An arginine on a helix of archaeal flagellar protein D/E, from Sulfolobaceae, offers a binder both a long stem to pack against and a positive tip to pair with. The site around it mixes aromatic, aliphatic and charged side chains.

The target sequence is: MSSVSTQRPQGQLLDWATEAAISASRPDRNGDPIVDKATVNNLLVFLQSRRSVDDLMAYIIRQGSREEIDEQTAKLLLKYVKGLELKDALTFLGYFKWIYEGLTGELRVDRGKLKNVKTFKGLVDVLAS

The starting design, a 63-residue minibinder that meets the site with two helices, is: SERDLYIFLAIFLFAIYDALSLMEKEGSDISPATIKRLKKIVKEQMEIVGDAYWEYIEEQEAQ

Here is the predicted structure of the unmutated complex.
């Protein structure tokens, strides 16, 4: 009988990060990402500084209440970081930031095709189509 | 500790907010208008607690 590992498979963290990044990169009324780049970066910097997933959760909740993070994205982030060990949370946020930067950068992505994408493979499939 | 209290309260308030959002989405005996008002109240408390948490963190870093 094995106990629950302190580390998650990287593929799962990558899939979770993909879904969160697709959510955070949605355009607002002005065509800008609904969660701005500085806000995404600050999540990773905050976790690196505080080294506490519980503190990260409190921070995400604060940023959500102040609408720096939209409600949908805040819920996804909280769902996916809850219960993670620090190393996995750092990996998740690293993937999240990286994919977010791709989606808000020069990648030409049909947002309609992203509507139901929940995995990294799904994102790659859309980009390759 | 004061930090632990703020973290607990933030997570607790979010759980309430999420439960209200679920009731709004799936329907309940409580009217949609009442649910929206309750969500607004809870969100305001989340902001107050979050700001208290942030001020506590900033105060500790200034020392």
């Amino acid at each position: 009988m094995s106990s629950v590992s302190t580390q998650r498979p990287q593929g799962q963290l990558l899939d979770w990060a993909t879904e969160a990044a697709i959510s955070a990169s949605r355009p607002d009324r002005n065509g800008d990402p609904i969660v701005d780049k500085a806000t995404v970066n600050n999540l990773l910097v905050f976790l690196q500084s505080r080294r506490s997933v519980d503190d990260l959760m409190a921070y995400i909740i604060r940023q959500g209440s102040r609408e720096e993070i939209d409600e949908q994205t805040a819920k996804l982030l909280l769902k996916y970081v809850k219960g993670l060990e620090l190393k996995d949370a750092l990996t998740f946020l690293g993937y999240f930031k990286w994919i977010y930067e791709g989606l808000t950068g020069e990648l030409r992505v049909d947002r309609g095709k992203l509507k139901n994408v929940k995995t990294f493979k799904g994102l790659v499939d859309v980009l390759a189509s | 500790s004061e930090r632990d209290l703020y973290i607990f309260l933030a997570i607790f308030l979010f759980a309430i907010y999420d439960a209200l959002s679920l009731m709004e989405k799936e329907g309940s005996d409580i009217s949609p208008a009442t649910i929206k008002r309750l969500k607004k109240i809870v969100k305001e408390q989340m902001e107050i607690v979050g700001d208290a948490y942030w001020e506590y963190i900033e105060e500790q870093e200034a020392q």

All structures and outcomes here are computed predictions, and none has been checked by experiment. Each variant is built on the template, meaning the best design so far, and ranked against it. At the start, the binder's helix 2 lies against that arginine, Arg62, while helix 1 runs past the target's Asp55, Ile61 and Lys75.

Changing Tyr17 to Asn on binder helix 1 makes predicted affinity fall sharply. The tyrosine rests against the target's Glu71 and hydrogen bonds to it, whereas the variant cannot be placed reliably on the target. Asparagine can also form hydrogen bonds, but it probably lacks the reach and broad surface of the ring.

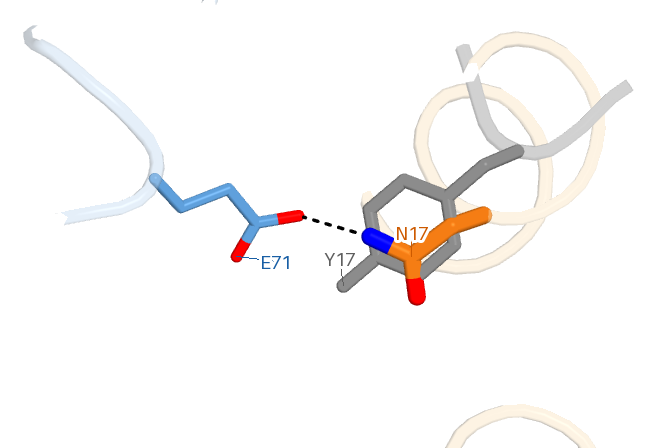
Tyr17 to Asn beside the target's Glu71, with the old side chain in gray, the new one in orange and target residues in blue. Each close-up shows one of several predicted models, with close polar atoms joined by dashes; the text goes by what most predictions agree on, which may be fewer bonds.

A variant combining Arg3 to Glu on helix 1 with Trp54 to Glu on helix 2 ranks far lower. In the template, Arg3 forms a salt bridge with the target's Asp55 and a hydrogen bond with Ser52, while Trp54 lies against the target's Phe46, Tyr59 and Arg62. No dependable complex emerges for the variant. One glutamate would face a like charge and the other would leave aromatic surface uncovered, so either could be responsible.

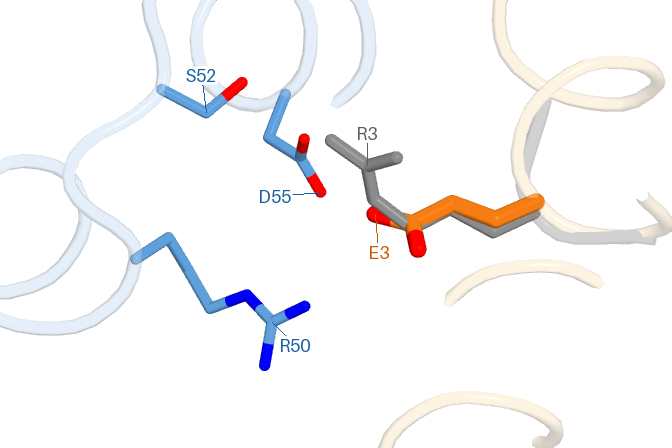
Arg3 to Glu, with the target's Arg50, Ser52 and Asp55.

Pairing Arg3 to His with Trp54 to Glu also ranks far below the template, and the binder's placement is again uncertain. Histidine avoids putting an acid beside the target's Asp55, but it is short and mostly neutral, an unlikely stand-in for the salt bridge. With the tryptophan removed too, the histidine's own effect cannot be separated out.

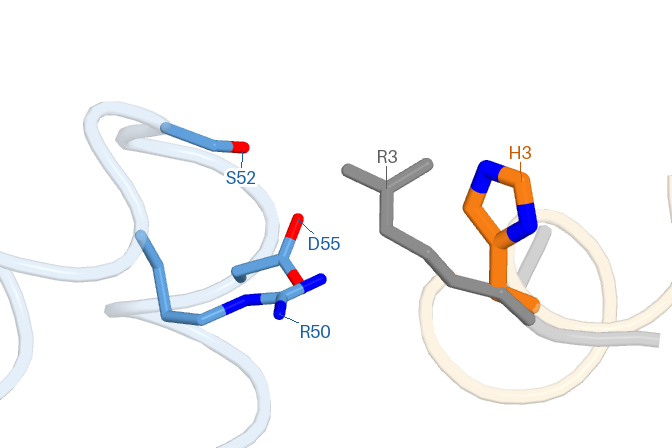
Arg3 to His near target residues Arg50, Ser52 and Asp55.

With Gly50 to Tyr on helix 2, predicted affinity falls steeply. The glycine comes close enough to the target's Arg62 to make a backbone hydrogen bond. The variant has no trustworthy bound structure, plausibly because a large ring cannot fit where the two chains approach so closely.

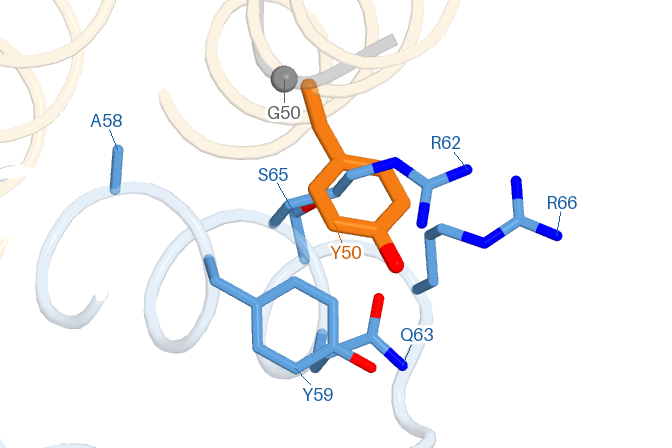
Gly50 to Tyr among the target's Ala58, Tyr59, Arg62, Gln63, Ser65 and Arg66.

The single substitution Arg3 to Leu ranks far lower. Leucine suits a helix, but its side chain can neither pair with the target's Asp55 nor hydrogen bond to Ser52, and the prediction settles on no clear binding mode. Those polar contacts appear to be worth more than any relief from removing a positive charge near the target's Arg50.

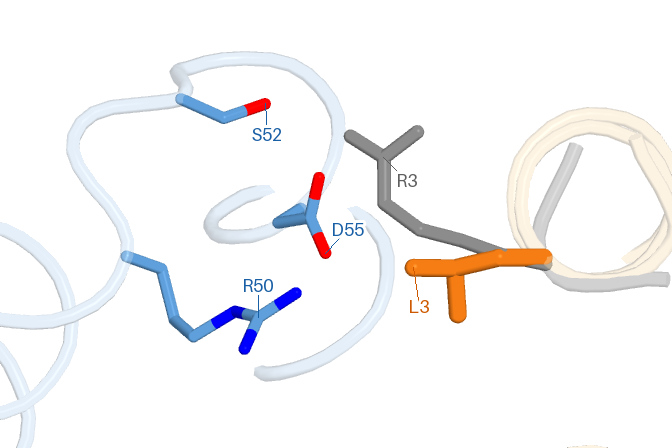
Arg3 to Leu, shown with Arg50, Ser52 and Asp55 of the target.

Changing Tyr53 to Phe on helix 2 makes predicted affinity rise. Both rings sit against the target's Phe46, Asp55 and Ala58, but phenylalanine gives up the hydrogen bond to Asp55. Elsewhere, the binder's Asp18 now packs against its salt-bridge partner, Lys75. The inference is that aromatic packing matters more at position 53 than the tyrosine hydroxyl does. This variant becomes the template.

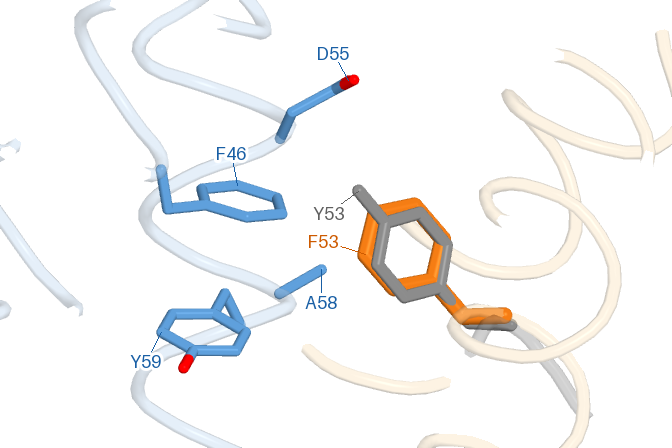
Tyr53 to Phe beside the target's Phe46, Asp55, Ala58 and Tyr59.

On that template, Asp51 to Asn ranks far lower. This helix 2 aspartate forms salt bridges with the target's Arg62 and Arg66, and with the amide in its place the complex is no longer predicted with confidence. Because asparagine is nearly the same size and shape, the missing negative charge is the likeliest cause.

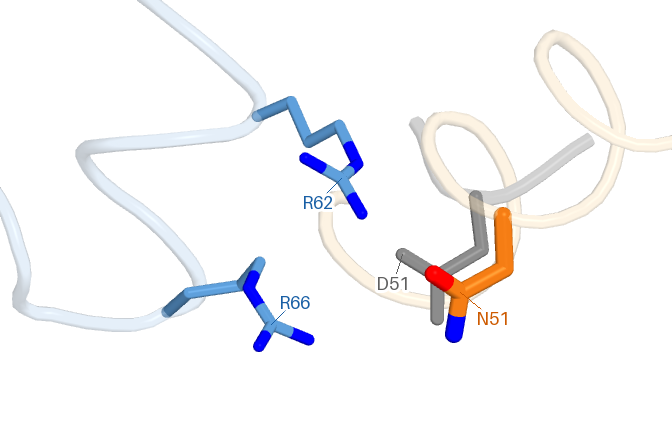
Asp51 to Asn, with the target's Arg62 and Arg66.

Predicted affinity falls a long way with Ile11 to Ala on helix 1. The isoleucine packs against the target's Ile61, which alanine only grazes, and the neighbouring binder residue Ala10 loses its contact with the target's Ala58. A substantial nonpolar side chain seems necessary to fill the space between the helices here.

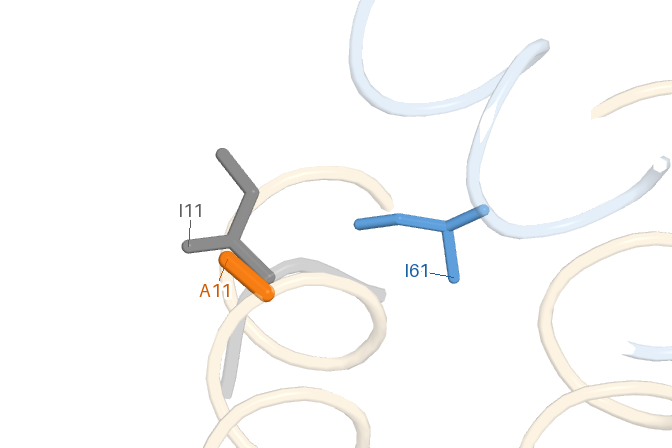
Ile11 to Ala next to the target's Ile61.

The variant carrying Lys43 to Gln on helix 2 ranks far below the template. Lysine lies along the target's Ser65 and Glu67 and makes a salt bridge with the latter, a loop residue. Glutamine is fairly long and polar but uncharged, and the variant finds no convincing position on the target, which suggests that the charge pair helps secure this end of the helix.

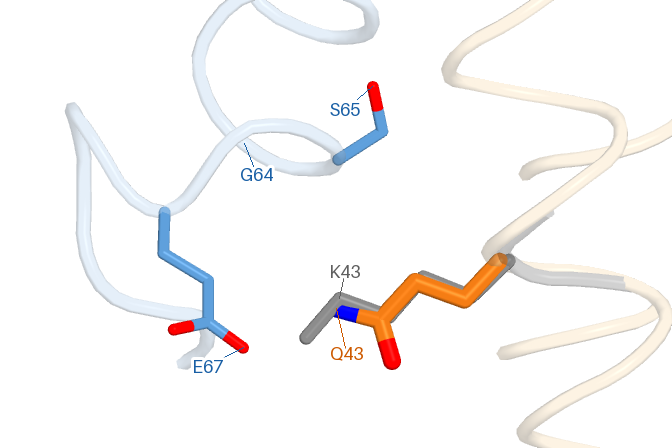
Lys43 to Gln near target residues Gly64, Ser65 and Glu67.

Arg3 to Leu, now on the template containing Phe53, again ranks far lower. The arginine still engages the target's Ser52 and Asp55 in this background, and leucine again leaves the docking unresolved. The phenylalanine evidently does not make those polar contacts dispensable.

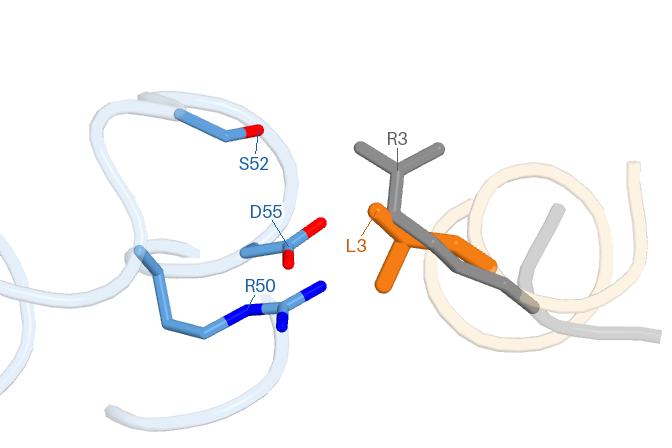
Arg3 to Leu alongside the target's Arg50, Ser52 and Asp55.

When Glu47 to Asp and Asp51 to Glu are made together on helix 2, predicted affinity falls sharply. In the template, Glu47 both packs and pairs with the target's Arg66, while Asp51 bridges Arg62 and Arg66. The variant keeps both charges yet yields no reliable complex. The reach of the acids therefore probably matters, although either the shortening or the lengthening could be at fault.

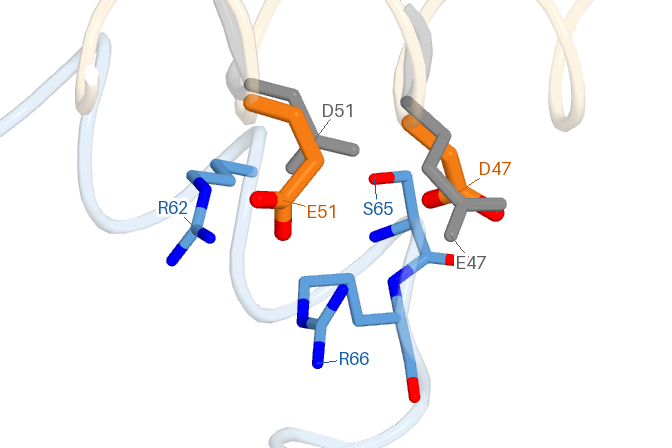
Glu47 to Asp and Asp51 to Glu, with the target's Arg62, Ser65 and Arg66.

Changing Trp54 to Arg drops the design far down the ranking. The tryptophan's flat ring system covers the target's Phe46, Tyr59 and Arg62, and without it the bound arrangement is uncertain. Arginine is also large, but it would offer less nonpolar surface and bring a positive charge close to Arg62. Its result fits a need for aromatic packing, as do those of the paired substitutions with glutamate here.

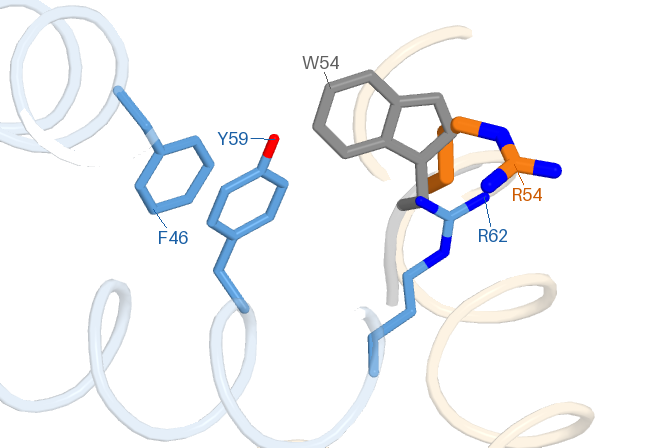
Trp54 to Arg beside Phe46, Tyr59 and Arg62 of the target.

Further along helix 2, Ile57 to Trp brings a large fall in predicted affinity. Isoleucine rests against the target's Arg50, while the tryptophan variant cannot be positioned with any certainty. The bigger ring may crowd this part of the interface, but the contacts alone do not explain so large a loss.

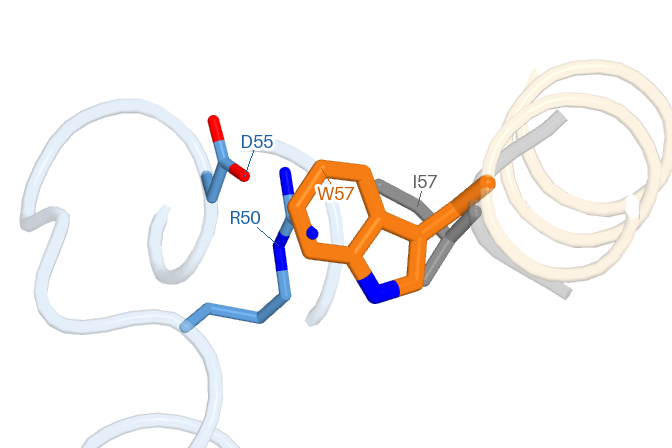
Ile57 to Trp, with the target's Arg50 and Asp55.

With Phe14 to Met on helix 1, the variant ranks far lower. Phenylalanine nestles among the target's Ile61, Lys75 and Leu78. Methionine preserves the hydrophobic character, yet no credible complex is predicted. This patch may need the breadth and rigidity of a ring, which a slim, flexible chain cannot supply.

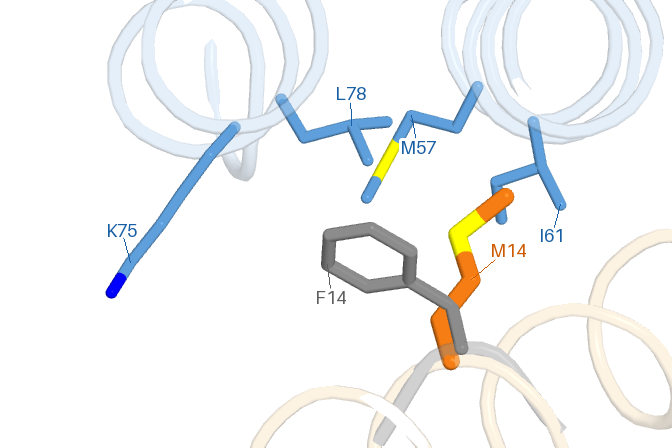
Phe14 to Met among target residues Met57, Ile61, Lys75 and Leu78.

Gly50 to Ala ranks far below the template as well. At this stage the glycine only brushes the target's Arg62, but adding a methyl group is enough to leave the binding mode in doubt. Alanine normally stabilizes a helix better than glycine, so the result points toward a shortage of room at this position.

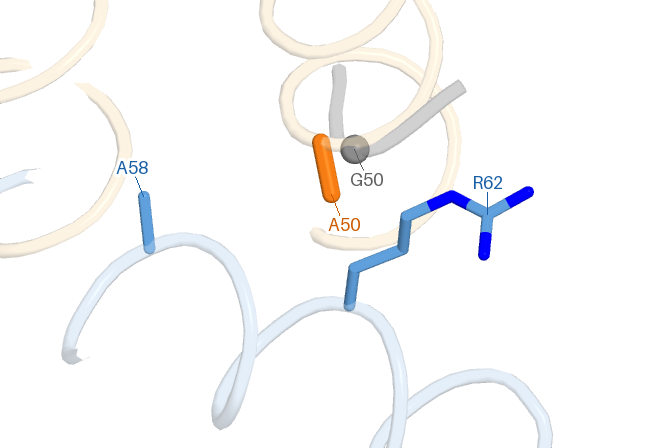
Gly50 to Ala near the target's Ala58 and Arg62.

At the same position, Gly50 to Asp makes predicted affinity fall heavily. An acid might in principle turn glycine's light contact with the target's Arg62 into a salt bridge, but no well-defined complex results. Tyrosine, alanine and aspartate differ widely in chemistry and fare alike, suggesting that glycine's value lies in having no side chain to accommodate.

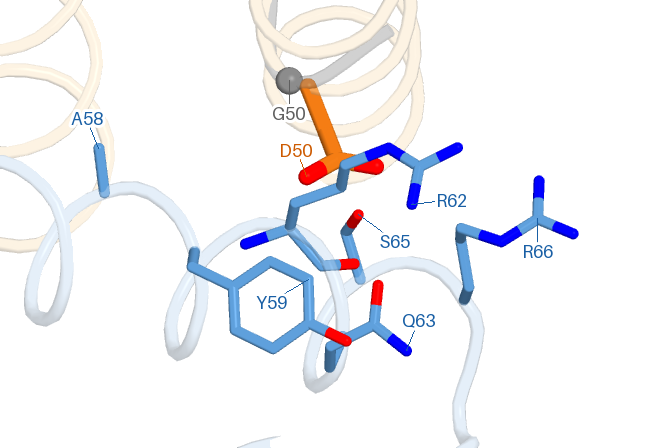
Gly50 to Asp, with the target's Ala58, Tyr59, Arg62, Gln63, Ser65 and Arg66.

A variant combining Glu47 to Val with Phe53 to Trp, both on helix 2, ranks higher. Valine gives up the glutamate's packing and salt bridge with the target's Arg66 and settles against Ser65. Tryptophan keeps the contacts with the target's Phe46, Asp55 and Ala58, extends to Tyr59 and Arg62, and restores a hydrogen bond to Asp55. On helix 1, Arg3 gains packing against the target's Asp55, while Ala10 loses touch with Ala58 and Ser21 loses a hydrogen bond to Glu71.

The broader ring, with its own hydrogen-bond donor, is a plausible source of the gain, but so is the valine's new packing, and neither substitution is tested alone. Both are carried forward into the template.

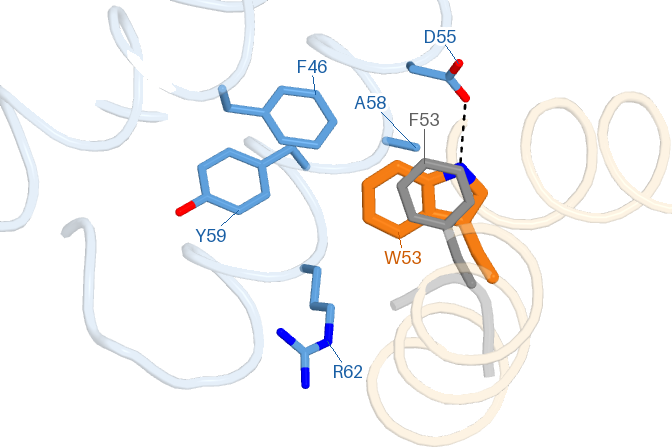
Phe53 to Trp among the target's Phe46, Asp55, Ala58, Tyr59 and Arg62.

With Glu58 to Gln on helix 2, predicted affinity rises. Neither side chain makes a persistent contact with the target, so the interface does not explain the result. Removing a charge from an acid-rich stretch of the binder might ease repulsion within the helix, though that is conjecture. The substitution is kept.

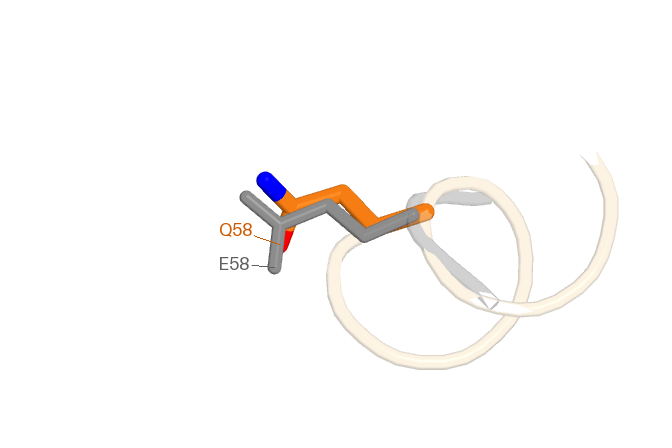
Glu58 to Gln on the binder, with no target residue near enough to be drawn.

This variant is the best of the series and ranks far above the starting design, from which it differs by Glu47 to Val, Tyr53 to Trp and Glu58 to Gln. Its interface is predicted with confidence.

Its sequence is: SERDLYIFLAIFLFAIYDALSLMEKEGSDISPATIKRLKKIVKEQMVIVGDAWWEYIQEQEAQ

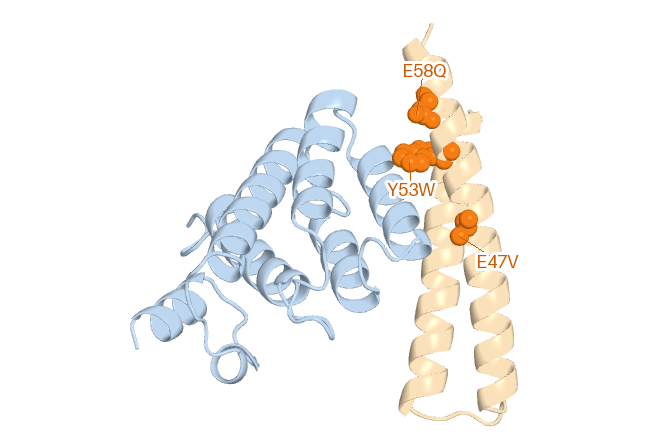
The whole final complex, with the target in pale blue, the binder in pale orange and the side chains that differ from the start as orange spheres.

The predictions favor a binder that covers two patches with nonpolar side chains. On helix 2, large aromatics at positions 53 and 54, both tryptophan in the best design, lie over the target's Phe46, Tyr59 and Arg62. On helix 1, a bulky aliphatic residue at 11 meets the target's Met57 and Ile61, and a phenyl ring at 14 sits among Ile61, Lys75 and Leu78.

Around these patches, the favored polar side chains match the target in charge or reach: arginine at binder position 3 for Asp55 and Ser52, tyrosine at 17 for Glu71, lysine at 43 for Glu67, and aspartate at 51 for Arg62. Position 47 can do without its acid, at least as valine alongside Trp53, and glutamine is preferred to glutamate at 58.

The same predictions argue against replacing the binder's Gly50, putting tryptophan at 57, trimming the side chains at 11, 14 or 17, placing a charge at 54, or removing the charges at 3, 43 or 51.